Interviewer: The target is a HEPN domain-containing protein: MRVSPICFSLSGRGRLRDGHMARRHADWLAQARRDLKAARDSLADGNYEWCAFQAQQAAEKALKALLRFHHREIHGHTLVRLLKQIEDIGPIPADLPAMARELDRHYIQPRYPNAFAEGYPGEFYDEETATRCLRYAEEILAFVENRIG

The starting minibinder is: DDDARNDEVYRELAELRSRLFRTARRLMEARYMQDRGDGGDDLDEELDDITDELDEILRELRELFRRNIGSNKALKSELREALRMVQSFLFDLQ

This is the structural model for those sequences.
């Protein structure tokens, strides 16, 4: 038996047409809020790298929501690239690009070739870094929510 | 015997969470490369492989949850958190 019309999943086949692939701003924003809650939960549980990943995901989906709110195509996945597209719409707070760069930097793996070979990923992040990532994601989401109104 | 089964379920969950974390790192690297304009056939294949692995992890988490539906609340909460995380990554891939 399939569960209901949950915002978490579609009823099986869903909308697999072009319209479905262009998610509405409200869908992106709802998922951004869920990711932010998950980041808070991860921080509380001491899962610092998970918190950082989820914070970046929350911010990414929030910026995608803003682009869709303005009927723009979404190009790319990094916060830096998404913010450049938002700058084409209008000015952004001066401190947001630095927050985006830091969130993008803290989750990208290439600088640790053997980082995941044996250790639990949380061993490479501390509470201070995770807390900062969460704060930046909260500020980016607040910026987006303020612009959408 | 029940303690042994709970220990085995937590071990299976830990292994799935480890797989999920490694797959999430593969996804982040792939998306970073996409943003640099490295969108060749090899990258498309990697993204398909990542999606398949996330789907497999999701199926295994659902089965683990189903087998343990009468389990303690802490175990069910951890299973739900893992499910939520996989679904969040799949949301962005679709």

Designer: All structures and outcomes here are computed, not measured in experiments.

Interviewer: What does D35L do in the binder's first helix?

Designer: It is predicted to impair binding severely. Binder D35 forms a salt bridge with target R81 and hydrogen-bonds to target T78 and the neighboring backbone. Leucine can do neither, which probably explains why no reliable pose emerges. The starting design remains the incumbent.

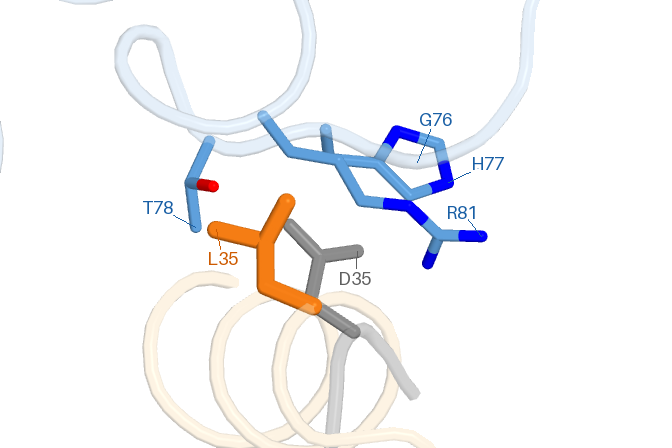
D35L laid onto the earlier pose near target G76, H77, T78 and R81, with the old side chain gray, the new orange and the target blue. In every panel, a dashed line is a polar contact in that particular model; the discussion ignores those that don't recur across predictions.

Interviewer: And R25A+M28L+Q34M, in the same helix?

Designer: Expected affinity falls. Alanine gives up the salt bridge to target E49, and methionine loses the hydrogen bond to target H77. L28 keeps target Y107 and adds I108, but that apparently cannot compensate as the binder shifts.

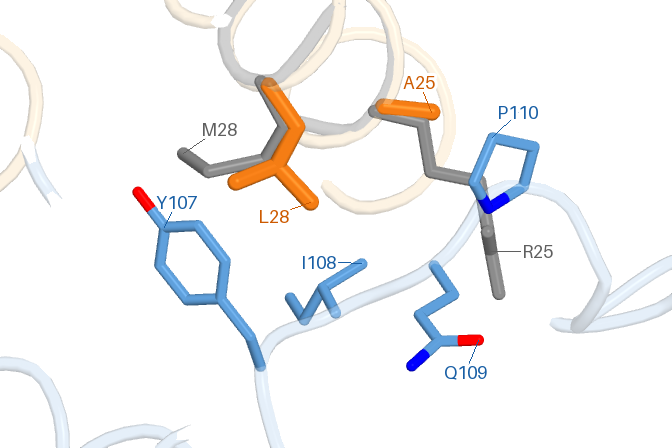
R25A and M28L near target Y107, I108 and P110, with the old binder laid onto the new pose.

Interviewer: What about R25I+M28K+Y32F?

Designer: Predicted binding is essentially unchanged, so the incumbent stays. I25 loses the bridge to target E49 but still touches F53. K28 lies against target F53, Q56 and Y107, and F32 preserves the contact with I108. The E49 bridge therefore looks dispensable, at least in this combination.

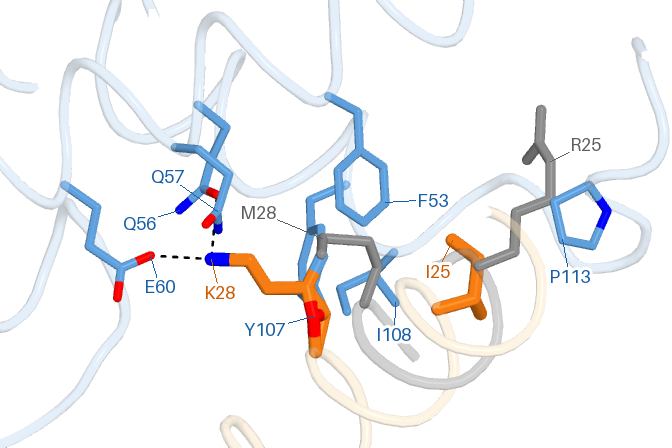
R25I and M28K near target F53, Q56 and Y107.

Interviewer: How does L20Q+F21Y+A24Y fare?

Designer: It is predicted to impair binding. Glutamine at 20 lets go of target W50. Y21 hydrogen-bonds to W50 but loses phenylalanine's contacts with target E49, F53 and P121. Although Y24 reaches target F116, thinner hydrophobic cover around W50 may cost more.

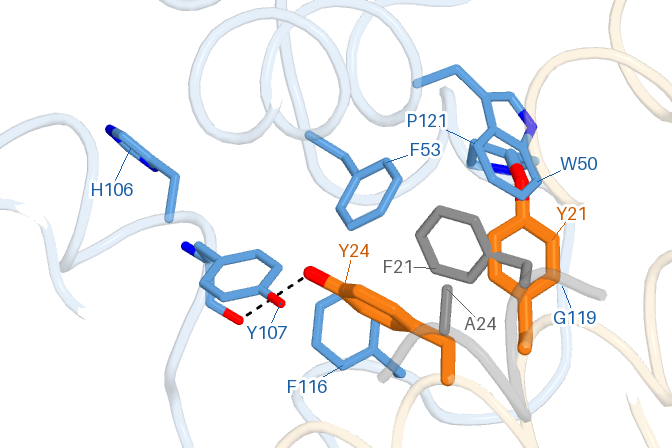
F21Y and A24Y near target W50, F53, F116 and P121.

Interviewer: What happens with R25K+D35Q+S88D?

Designer: Affinity is expected to drop sharply, and the complex has no dependable pose. Glutamine removes the charge facing target R81. In the third helix, S88D puts an acid where serine hydrogen-bonds to the target's own D35, inviting repulsion. Either could be responsible, and R25K is not separated from them.

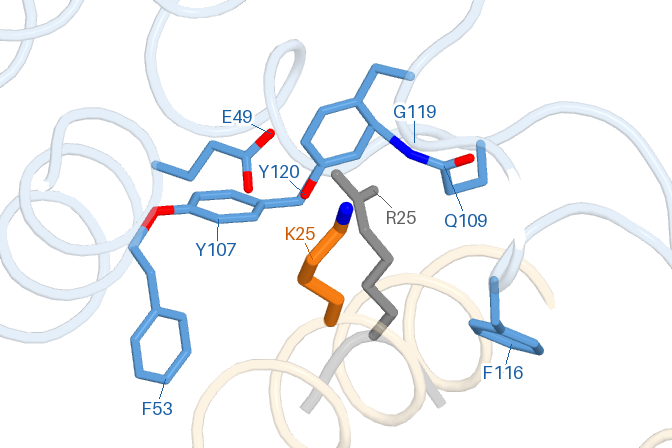
R25K near target E49, F53 and Y107.

Interviewer: And F21Y+R25Y+F89N?

Designer: This design is predicted to impair binding greatly. Y21 only grazes target W50, Y25 trades target E49 and F53 for P110, and N89 scarcely reaches target Q57, where phenylalanine rests. Making two nonpolar side chains more polar plausibly loosens the core of the interface.

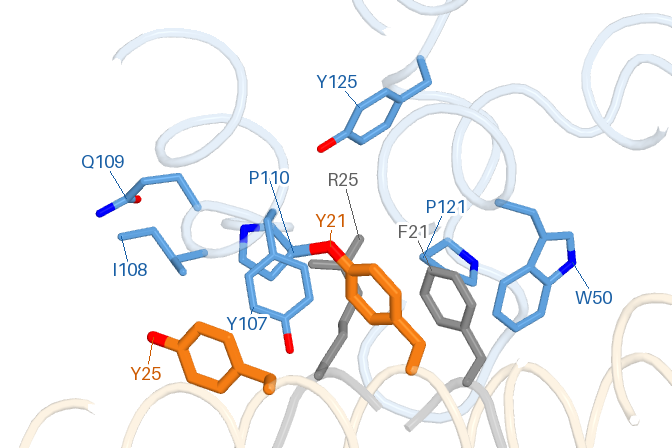
F21Y and R25Y near target W50, P110 and P121.

Interviewer: Where does R17K+R31L+F91Y lead?

Designer: To a reduction in expected affinity. K17 settles against target W50, while L31 keeps target H77 but loses the salt bridge to E60. F91 nestles among target R23, W28, Q31 and K61, whereas tyrosine retains only R23. Its hydroxyl may fit poorly there, though no edit is isolated.

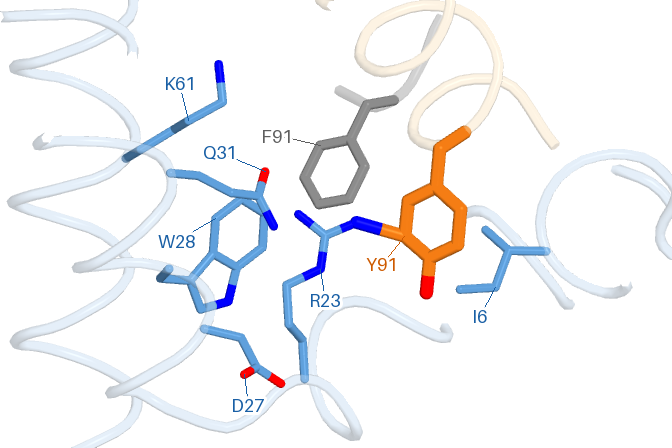
F91Y near target R23, W28, Q31 and K61.

Interviewer: What does F89I do alone?

Designer: It is predicted to improve binding, and this design becomes the incumbent. The side chain moves from polar target Q57 to aromatic F53, likely a better partner for a branched hydrocarbon. Binder M28 also gains F53 as F21 and R25 leave it, and binder F91 adds target D27.

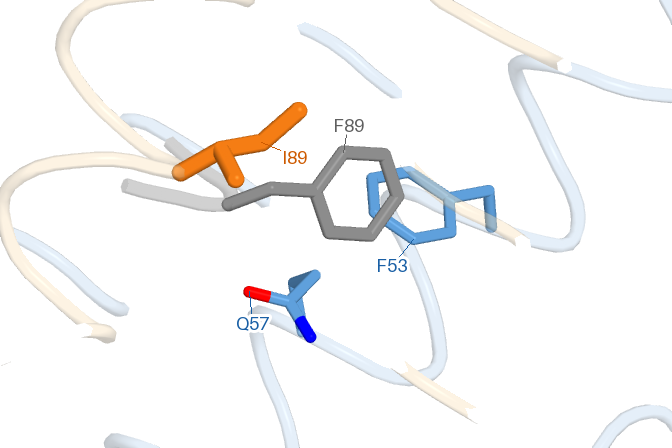
F89I near target F53 and Q57.

Interviewer: Building on that, L20F+R31L+M85S?

Designer: These edits are expected to enhance affinity greatly, and all carry forward. F20 spans target W50 and F53, where leucine touches only W50. The small S85 meets both rings and hydrogen-bonds to target Q54. L31 gives up a hydrogen bond to target H77 but stays against it, and removes a positive charge near target K64. The pose shifts, and the credit cannot be divided, especially as R31L also appears in an earlier losing design.

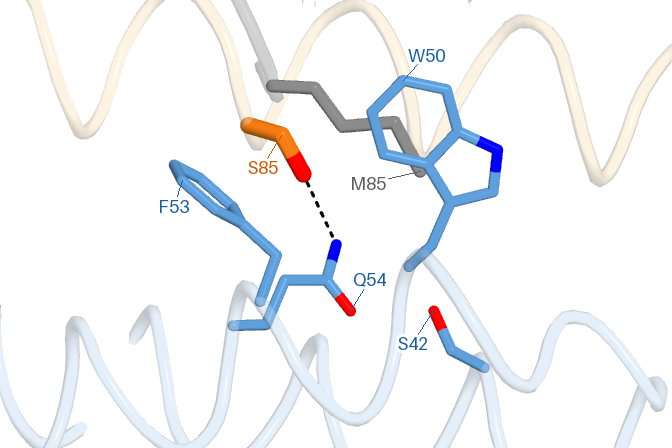
M85S near target W50, F53 and Q54.

Interviewer: How about F20W+D48W+Q94F?

Designer: Predicted binding is heavily impaired. W20 keeps target W50 but loses F53, perhaps because the larger ring fits less well. Position 48, in the second helix, makes no lasting target contact either way. At the binder's tip, F94 loses a backbone hydrogen bond to target R23 and merely brushes I6, S9, L10 and R23.

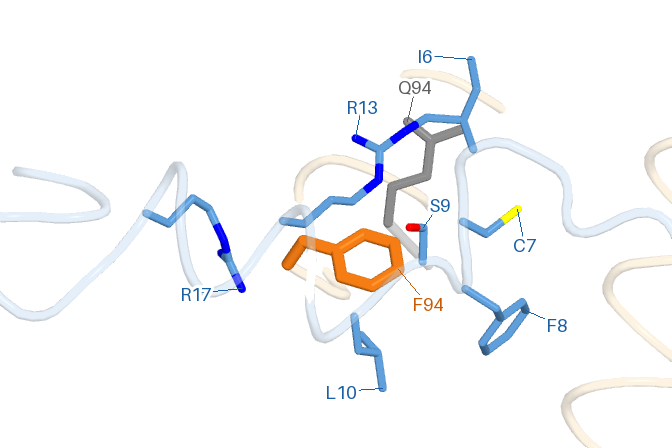
Q94F near target I6, S9 and L10, with the old binder laid onto the new pose.

Interviewer: And D35N+A82L+D92E?

Designer: The edits are expected to reduce affinity drastically, leaving no trustworthy pose. Asparagine resembles aspartate but lacks the charge that pairs with target R81. Leucine may also crowd target W50, which lies against binder A82. D92E keeps the charge facing target K61 and K64, so it seems the mildest change.

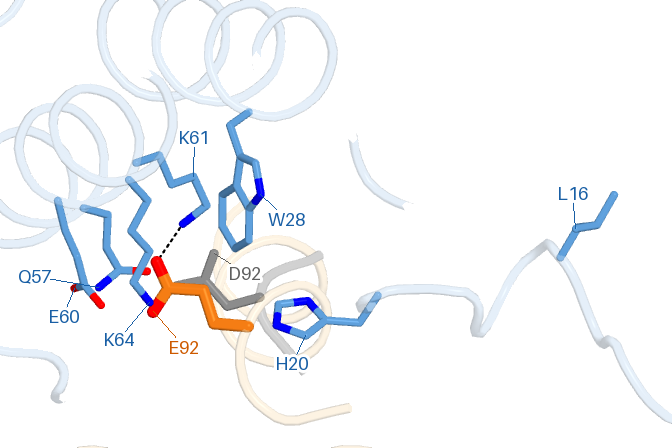
D92E near target E60, K61 and K64.

Interviewer: What comes of R25Q+L27P+E81R?

Designer: Binding is predicted to be badly impaired. The binder's new R81 gains a salt bridge to target D45, but hydrogen bonds to target Q54 disappear, as do those from binder S77 to target D45 and N47. Q25 makes only glancing contacts. P27 has no stable target contact, yet proline may disrupt the first helix.

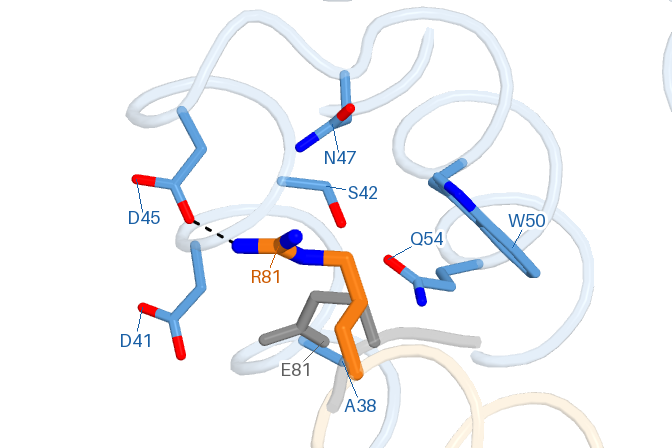
E81R near target S42, D45, W50 and Q54.

Interviewer: And E81A+R84H+D92E?

Designer: This design is expected to enhance affinity and becomes the incumbent. A81 removes a negative charge near target D41 while keeping the W50 contact and the backbone hydrogen bond to Q54. H84 loses a salt bridge to D41 but escapes repulsion from target K37, rests against R34, A38 and Q54, and hydrogen-bonds to target D35. E92 still bridges target K61 and K64, though it remains near E60. Relief of like charges may help, but the edits come together.

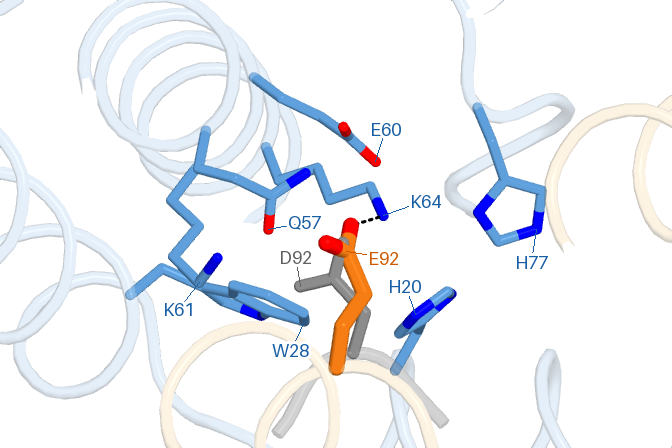
D92E near target E60, K61 and K64.

Interviewer: What about R25H+L47Q+S88A?

Designer: Expected affinity holds about level, so the incumbent stands. Position 25 only skims the target before and after, and Q47 just brushes target L16. A88 loses serine's side-chain hydrogen bonds to target D35 and K61 but keeps the backbone bond to K61, suggesting the hydroxyl is optional.

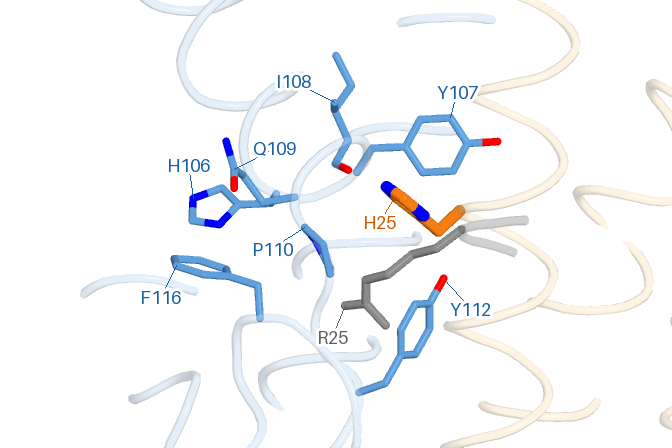
R25H near target I108, Q109 and P110.

Interviewer: And T51I?

Designer: It is predicted to leave binding much the same and is not kept. Neither side chain at this second-helix position holds on to the target. The pose shifts and binder E92 gains a hydrogen bond to target H77, without evident benefit.

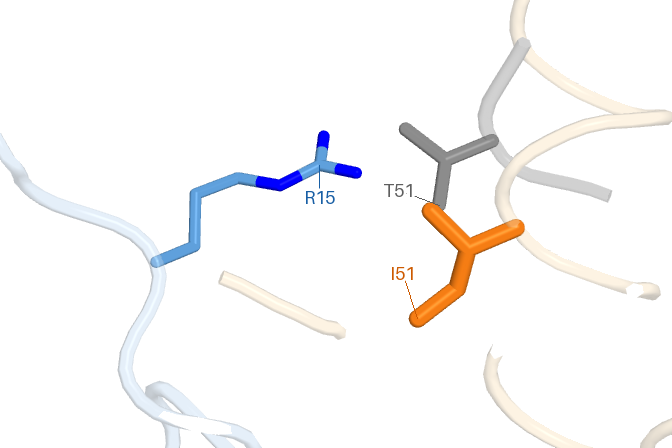
T51I near target R15.

Interviewer: Which design is best overall?

Designer: The one combining F89I, L20F+R31L+M85S and E81A+R84H+D92E. Its modelled interface is confident, and it is predicted to bind far better than the start.

Its sequence is: DDDARNDEVYRELAELRSRFFRTARRLMEALYMQDRGDGGDDLDEELDDITDELDEILRELRELFRRNIGSNKALKSELRAALHSVQSILFELQ

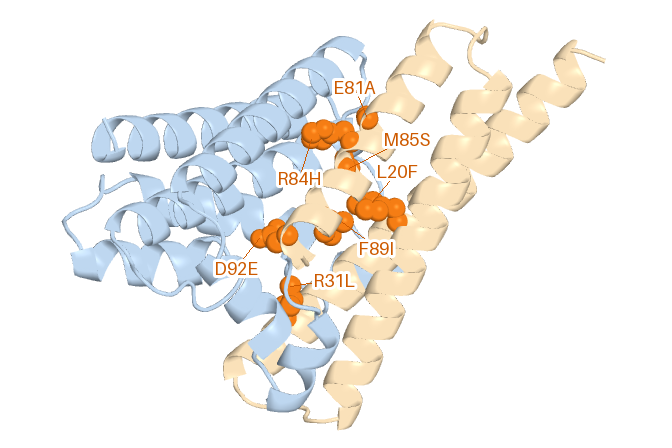
The final complex, target pale blue and binder pale orange, with side chains that differ from the start as orange spheres.

Interviewer: What does this target want from a binder?

Designer: The predictions favor covering target W50 and F53 with phenylalanines at binder positions 20 and 21, isoleucine at 89 and small residues at 81, 82 and 85, with S85 hydrogen-bonding to target Q54. Around that core, they favor aspartate at 35 facing target R81, leucine at 31 against H77, histidine at 84 near target D35, phenylalanine at 91 beside W28, and an acid at 92 for K61 and K64. Positions 25 and 51 look more permissive.

The clearest thing to avoid is replacing binder D35, since every design that does so loses a reliable pose. Evidence from combined edits also argues against polar residues at 20 or 89, tyrosine at 21 or 91, tryptophan at 20, proline within the first helix, and like charges facing each other across the interface.